Client: What is the target, and where does the binder sit on it?

Consultant: It is a helix-turn-helix (HTH) domain protein from Halobacterium. The modelled site takes in an acidic stretch of helix, the neighbouring strands and several loops.

Client: Here is the target sequence: MSQSQLAAPSRTADDDDSDITATGELMQRILDAFDDAECRQILESTDDAALTAGEIADECDLPSSTAYRKIDRLTEAGLLSETLRIRRSGKHVSEYTCTVDDVTLSVSHNGVEATLSCTPTDAGTAGPAQPFAD

The starting binder is a nanobody of 121 residues: EVQLLESGGGLVQPGGSLRLSCAASGFIFYFFTVSWVRQAPGKGPEWVSGIDNYEGEIYYAASVKGRFTISRDNSKNTLYLQMNSLRAEDTAVYYCARGGDDDPDDDGDPRGQGTLVTVSS

Predicted complex (target, then binder):
């Protein structure tokens, strides 16, 4: 119960496919991720491709442990989506894709919000979890 | 801060059934792939099943496919494993883990303390 104060992000209705509205701690995690150059590199490398952590480390020239830490940070911010792949060896490995097309910051009387949007592509069924993208 | 708490283990006869639960807190549960991993006495850990973030795709190790069913309830931050047709070789401590990667270079995905399942006549 002690950690349940993290608010689940809300989804907007009907006017887009999978917007996530973030305030408070989640908004701060999104901002911190974009402030980090290596996190931005990872987002760029996963924009059009599903990559394993090893592939991300190689493409971004990062040690494996650093890549895993940055991937965790990005996933906690809702910016990467993890899916599993079975390799020929029978091992299970995670692949990561950037789930976000745009991040919009909005300021109003009610405070500051970050909106994560995922615009549908023609790519069919590949990519992040199906429930929030058509 | 991240906490995963497994429950539902016990002693069961071969052919029996058990349902495991994992209560998660300290992170936004539906952002993450979550997995069941088991460790039999004297053996290394074995990945059992995983379910992608949100209500995504489901994966099983060949040894449990058709007998085990993973599911998640994102509104309750809970992961489940329904285990049917249990066999002696399913005896293990079962762990709930955040993430699904079995890469040995991973710096330690969070996991719980485990729940013991014993299948014995």
């Amino acid at each position: 119960m002690s950690q349940s104060q993290l608010a689940a992000p809300s989804r907007t209705a009907d006017d887009d496919d999978s917007d996530i509205t973030a305030t408070g701690e989640l908004m701060q995690r999104i901002l911190d991720a974009f402030d980090d150059a290596e996190c931005r590199q990872i987002l760029e490398s996963t924009d059009d491709a599903a990559l394993t952590a090893g592939e991300i480390a190689d493409e971004c020239d990062l040690p494996s442990s650093t890549a895993y830490r940055k991937i965790d940070r990005l996933t906690e911010a809702g910016l990467l989506s993890e899916t599993l792949r079975i390799r020929r060896s029978g091992k299970h490995v995670s692949e990561y894709t950037c789930t976000v097309d745009d991040v919009t910051l909005s300021v109003s009387h009610n405070g500051v919000e970050a909106t994560l949007s995922c615009t549908p592509t023609d790519a069919g069924t590949a990519g992040p979890a199906q429930p929030f993208a058509d | 801060e991240v906490q995963l708490l497994e429950s539902g283990g016990g002693l069961v006869q071969p052919g029996g059934s058990l349902r495991l639960s994992c209560a998660a807190s300290g992170f936004i549960f539906y952002f993450f792939t979550v997995s069941w991993v088991r460790q039999a006495p004297g053996k290394g850990p074995e990945w059992v099943s995983g379910i992608d973030n949100y209500e995504g795709e489901i994966y099983y190790a060949a040894s449990v496919k058709g007998r085990f069913t993973i599911s998640r309830d994102n509104s309750k931050n809970t992961l489940y494993l329904q285990m049917n047709s249990l066999r002696a070789e399913d005896t293990a401590v079962y762990y709930c883990a955040r993430g699904g990667d079995d890469d040995p270079d991973d710096d330690g995905d969070p996991r719980g303390q485990g729940t013991l399942v014993t299948v014995s006549s």

Consultant: Residues are numbered sequentially along each chain, with no antibody numbering scheme. All the structures and binding effects we discuss are computed predictions, and none is a laboratory measurement.

Client: Take asparagine in place of Gly100, in the binder's CDR3 loop. The glycine's backbone hydrogen-bonds to target Glu82. I only have budget for variants that improve binding. Does this one qualify?

Consultant: It doesn't; predicted binding goes down sharply. The variant has no reliable placement on the target, so its contacts are uncertain. Glycine needs little room and permits unusual backbone angles, and either property may matter beside the target's strands.

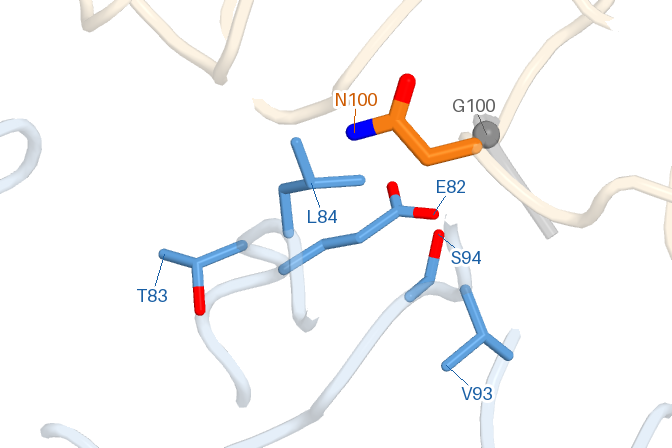
Asparagine in place of binder Gly100, near target Glu82, Leu84 and Ser94, with the old residue in gray, the new one in orange and the target's residues in blue. Here and below, any dashes link polar atoms that lie close in one sampled model; the description keeps to bonds found in a majority of the models.

Client: Binder Arg98, also in CDR3, forms salt bridges with target Asp72 and Glu76. Does histidine in place of Arg98 strengthen or weaken the complex?

Consultant: It is predicted to weaken it greatly compared with the starting design, and no dependable binding arrangement emerges. Histidine is shorter and mostly uncharged at neutral pH, so it probably cannot pair with those helical carboxylates as arginine does.

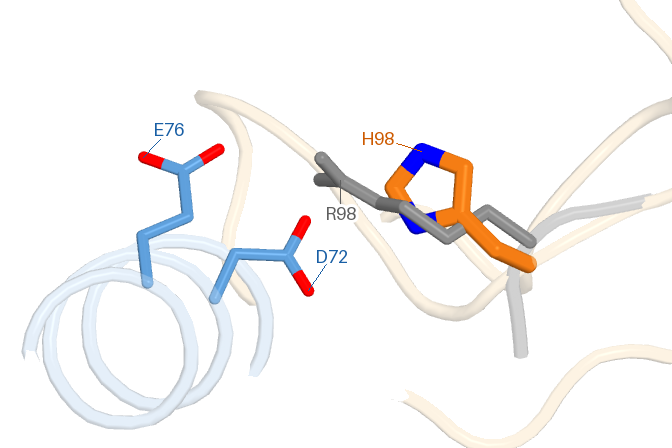
Histidine in place of binder Arg98, overlaid on the earlier design's pose, with target Asp72 and Glu76.

Client: Binder Asp101 lies against target Val93 and Ser94, and its backbone hydrogen-bonds to that serine. Should we consider proline in place of Asp101 a downgrade?

Consultant: Yes, a large predicted downgrade, with the nanobody's position left unresolved. Proline has no backbone amide hydrogen and restricts the chain's shape, which may keep CDR3 from lying along the target strand.

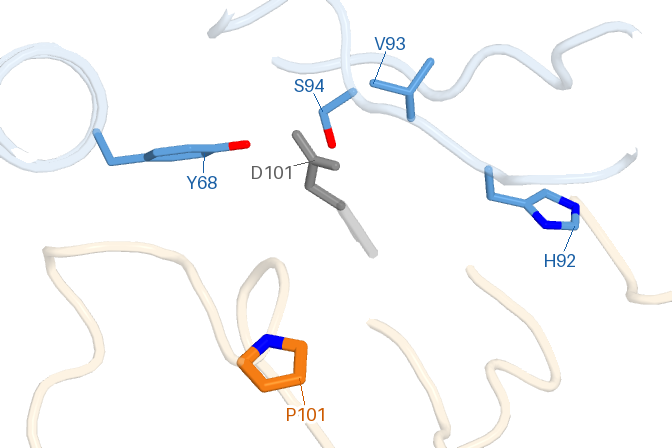
Proline in place of binder Asp101, overlaid on the earlier design's pose, with target Tyr68, His92, Val93 and Ser94.

Client: Back to the binder glycine whose backbone bonds to target Glu82. Tell me if histidine in place of Gly100 compromises binding.

Consultant: Yes, predicted binding is compromised, and the starting design remains the best design so far. The complex is too uncertain to read contacts from. As with asparagine, the side chain may crowd the interface or change how the loop bends.

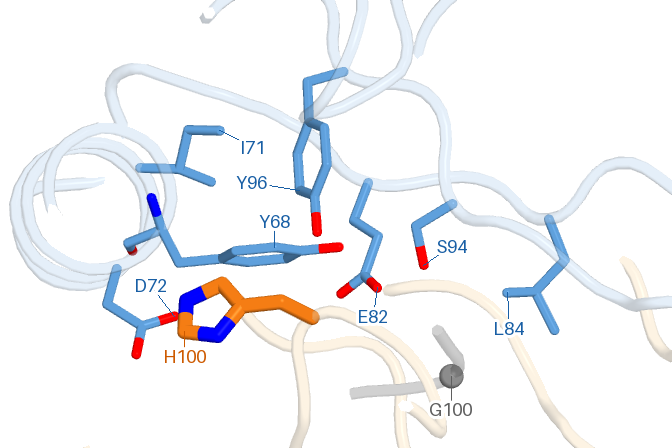
Histidine in place of binder Gly100, overlaid on the earlier design's pose, with target residues including Tyr68, Asp72, Glu82 and Ser94.

Client: In CDR1, binder Phe32 rests against target Thr75 and Glu76. Characterise the effect of arginine in place of Phe32.

Consultant: Favourable: modelled binding improves, and this becomes the best design so far. Arg32 still touches Thr75 and forms salt bridges with target Asp72, Glu76 and Glu82. A long, positive side chain probably suits this acidic cluster better than a neutral ring.

The nanobody also shifts. The backbone of its Ile28 now hydrogen-bonds to target Glu76, while its Asp101 leaves target Val93, meets Lys91 and pairs backbone to backbone with His92. Binder Asp102 and Asp106 lose their packing against target His92 and Tyr68, respectively. Arg32 is carried forward.

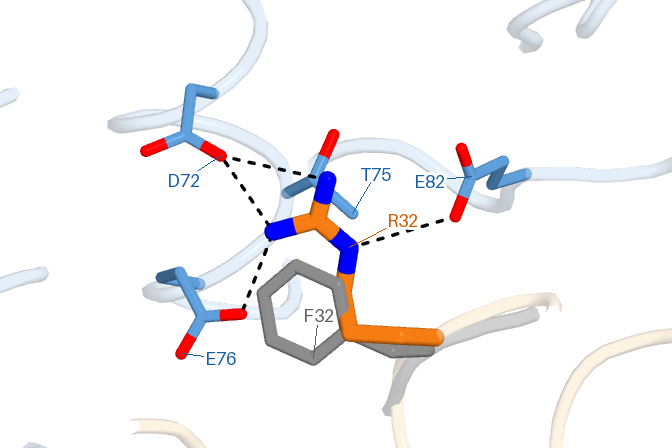
Arginine in place of binder Phe32, with target Asp72, Thr75, Glu76 and Glu82.

Client: In that design, binder Asp107 in CDR3 has no consistent contact with the target. Is the variant with tyrosine in place of Asp107 going to bind worse?

Consultant: Yes, much worse by prediction, and it settles into no trustworthy position. The contacts don't explain this. The aspartate might help shape CDR3, but that is conjecture.

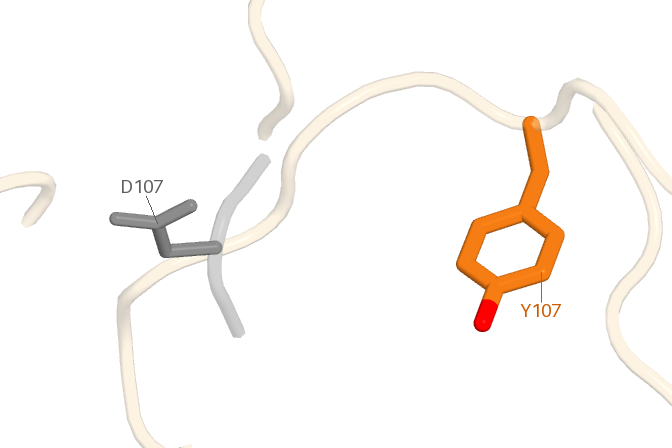
Tyrosine in place of binder Asp107, overlaid on the earlier design's pose, with no target residue close enough to draw.

Client: Binder Asp52, in CDR2, touches target Thr83 and hydrogen-bonds to the backbone of Leu84. Does leucine in place of Asp52 qualify for my budget?

Consultant: It doesn't; computed binding goes down. Leucine keeps the Thr83 contact but cannot make the hydrogen bond. The binder moves, and although its Tyr30 reaches target Pro9, its Asn53 loses a hydrogen bond to target Ser81 and its Asp102 parts from target Val93. This strand edge seems to need a polar partner.

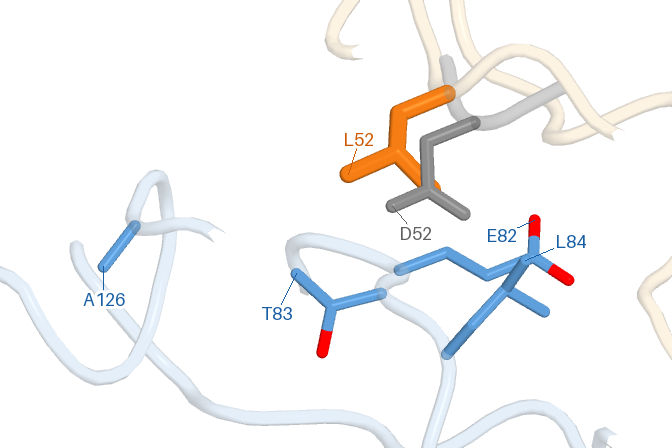
Leucine in place of binder Asp52, with target Glu82, Thr83 and Leu84.

Client: Nearby, binder Gly50 only grazes target Leu84. Does arginine in place of Gly50 strengthen or weaken the complex?

Consultant: It weakens the modelled complex. The arginine does lie against Leu84 and hydrogen-bond to the backbone of target Thr83, but the nanobody is displaced. Binder Arg32 loses its salt bridge to target Glu82, and binder Thr33 loses both its backbone hydrogen bond to Glu82 and its contact with Leu84. Making room for the arginine probably costs more than its contacts return.

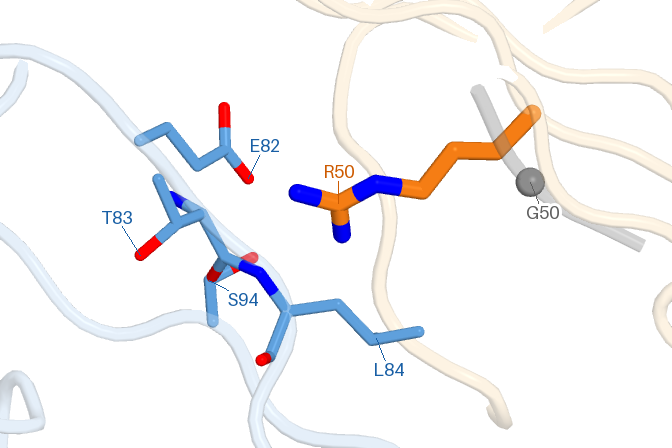
Arginine in place of binder Gly50, with target Glu82, Thr83, Leu84 and Ser94.

Client: In the best design so far, the backbone of binder Gly100 hydrogen-bonds to target Ser94. We would like to know whether tyrosine in place of Gly100 is a downgrade.

Consultant: Yes, a severe one in the prediction, which offers no firm picture of the complex. Asparagine, histidine and tyrosine all fare worse here, suggesting that the position depends on glycine's small size or backbone freedom.

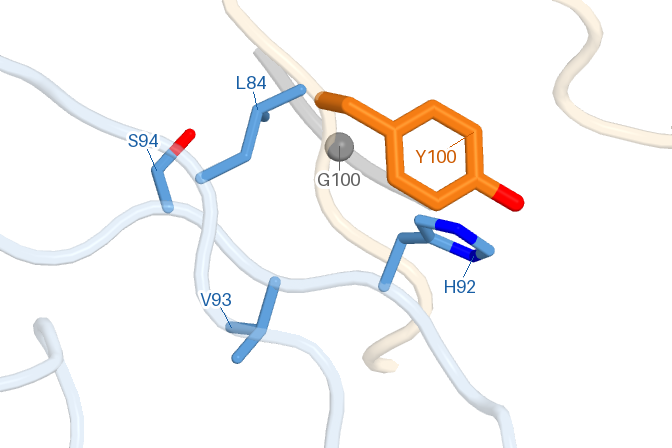
Tyrosine in place of binder Gly100, with target Leu84, His92, Val93 and Ser94.

Client: Binder Arg32 bridges to target Asp72, Glu76 and Glu82 and touches Thr75. Tell me if tyrosine in place of Arg32 compromises binding.

Consultant: Yes, binding is expected to be badly compromised, and the variant cannot be placed with confidence. Tyrosine's hydroxyl can hydrogen-bond, but it brings no positive charge. With phenylalanine and tyrosine both behind arginine, charge pairing is the likely advantage.

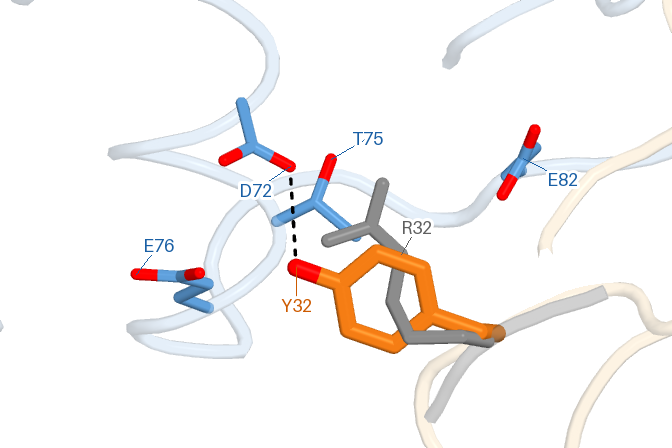
Tyrosine in place of binder Arg32, with target Asp72, Thr75, Glu76 and Glu82.

Client: Binder Asp101 now sits against target Lys91 and shares a backbone-to-backbone hydrogen bond with His92. Characterise the effect of tyrosine in place of Asp101.

Consultant: Very favourable: predicted binding improves greatly, and Tyr101 joins Arg32 in the best design so far. The tyrosine keeps the same contacts. Elsewhere, binder framework residue Trp47 gains contact with target Leu84, while binder Gly100 loses its bond to target Ser94 and binder Asp102 moves off target Val93.

Those changes alone don't explain so large a gain. The ring may cover the hydrocarbon part of Lys91 better, and removing a negative charge from a very acidic CDR3 may help against an acidic target.

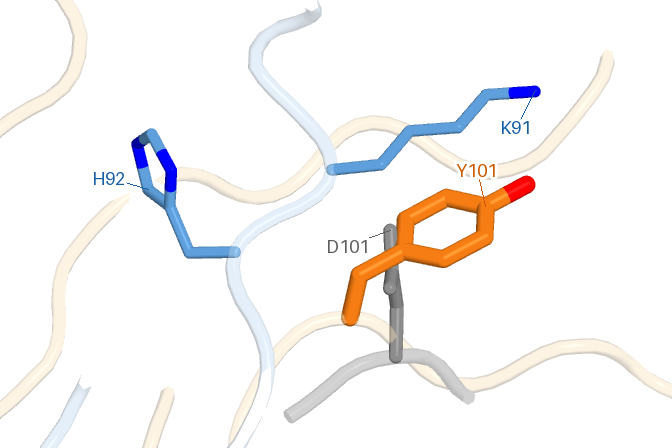
Tyrosine in place of binder Asp101, with target Lys91 and His92.

Client: In this design, the backbone of binder Asp107 hydrogen-bonds to target Tyr68. On this background, is the variant with tyrosine in place of Asp107 going to bind worse?

Consultant: Yes, it is predicted to bind far worse, again with no clear placement. Tyrosine could in principle make the same backbone bond, so that contact is not a sufficient explanation. A loss on both backgrounds suggests that the loop needs the aspartate or cannot accommodate the ring.

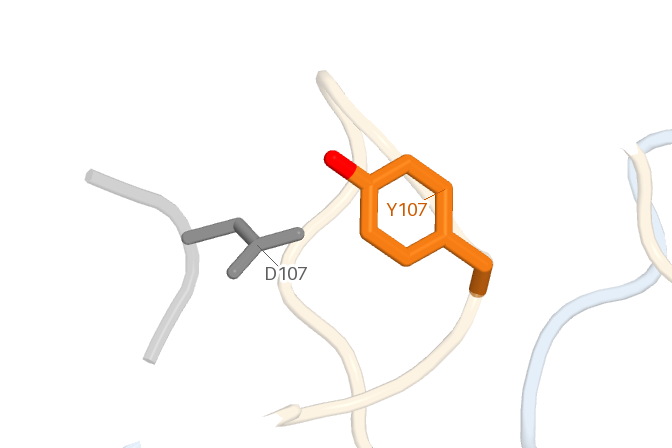
Tyrosine in place of binder Asp107, superimposed on the earlier design's pose, with no target residue near enough to show.

Client: Binder Thr33, in CDR1, nestles against target Glu82 and Leu84. Its backbone hydrogen-bonds to Glu82, and its hydroxyl bonds to that residue's backbone. Does alanine in place of Thr33 qualify as an improvement?

Consultant: It doesn't; predicted binding is about flat, so Thr33 stays. Alanine loses the hydroxyl's bond but keeps the rest. As the binder shifts, its Asn53 gains packing and a backbone-to-backbone bond with Glu82, its Gly100 regains the bond to target Ser94, and its Trp47 leaves Leu84. Either the hydroxyl adds little or the new contacts make up for it.

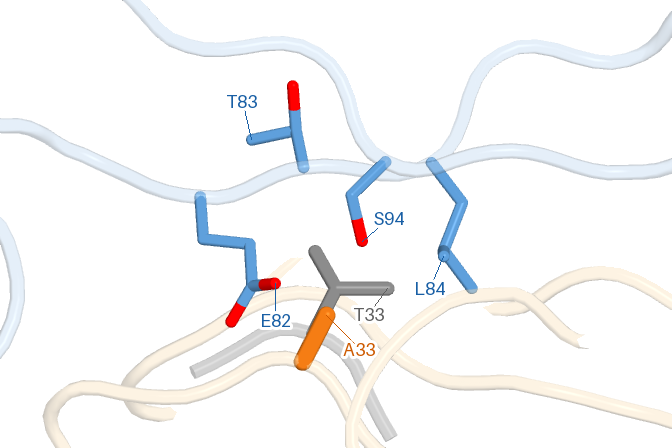
Alanine in place of binder Thr33, with target Glu82, Thr83, Leu84 and Ser94.

Client: Binder Tyr101 leans on target Lys91 and pairs with the backbone of His92. Does alanine in place of Tyr101 strengthen or weaken the complex?

Consultant: It weakens the predicted complex, so Tyr101 stays. The backbone bond to His92 survives, but the Lys91 contact goes, and the nanobody moves so that its Tyr30 touches target Ala8. Alanine is also uncharged, which suggests that tyrosine contributes through its own side chain, beyond any benefit of removing aspartate's charge.

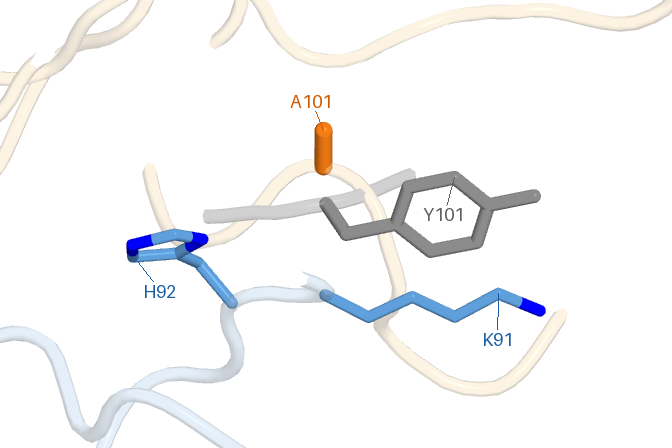
Alanine in place of binder Tyr101, with target Lys91 and His92.

Client: Binder Asp52 still touches target Thr83 and hydrogen-bonds to the Leu84 backbone. Should asparagine in place of Asp52 be considered a downgrade?

Consultant: No, it is essentially a lateral move in predicted binding, and Asp52 is retained. Asparagine preserves those contacts despite a shift in the binder's position. Set beside the leucine variant, this suggests that the hydrogen bond matters more than the negative charge.

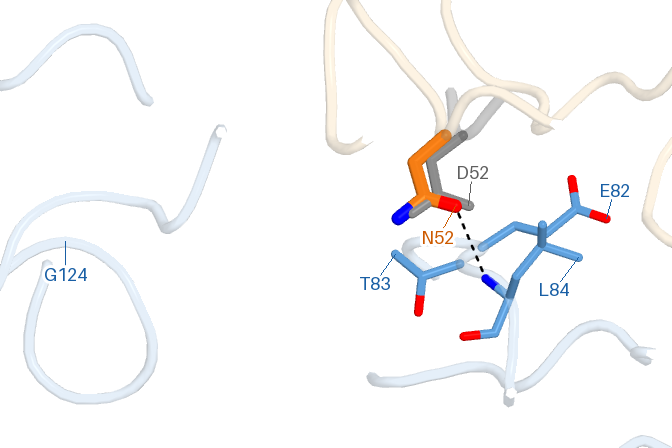
Asparagine in place of binder Asp52, with target Glu82, Thr83 and Leu84.

Client: Which design comes out best overall?

Consultant: The one with arginine in place of Phe32 and tyrosine in place of Asp101. It is predicted to bind far better than the starting design, and its interface is modelled with confidence. Its sequence is: EVQLLESGGGLVQPGGSLRLSCAASGFIFYFRTVSWVRQAPGKGPEWVSGIDNYEGEIYYAASVKGRFTISRDNSKNTLYLQMNSLRAEDTAVYYCARGGYDDPDDDGDPRGQGTLVTVSS

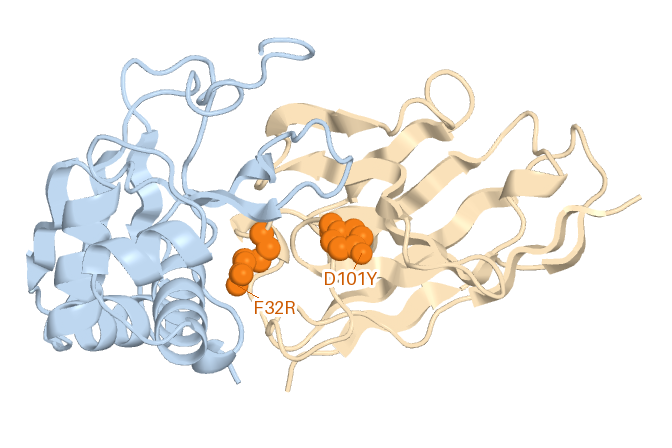
The whole final complex, with the target in pale blue, the binder in pale orange and the changed side chains, Arg32 and Tyr101, as orange spheres.

Client: So what does this target want from a binder?

Consultant: The predictions favour long, positive side chains facing its acidic patch. In the final design, binder Arg32 pairs with target Asp72, Glu76 and Glu82, and binder Arg98 also pairs with Asp72. In CDR3, they favour glycine at 100 and tyrosine at 101, whose side chain meets target Lys91 while its backbone bonds to His92.

Along the target strand from Ser81 to Leu84, they favour a compact hydrogen-bonding residue at binder position 52, either aspartate or asparagine, and accept threonine or alanine at 33. Binder Ile28, Phe31, Trp47, Tyr54 and Tyr59 supply surrounding packing, and Asn53 bonds to target Ser81, though no variant tests these positions.

On the binder, the predictions argue against swapping the arginines at 32 and 98 for aromatic rings, and against proline or alanine at 101 and leucine at 52. They also disfavour added bulk at 50, 100 and 107, even where the existing residue appears to do little at the interface.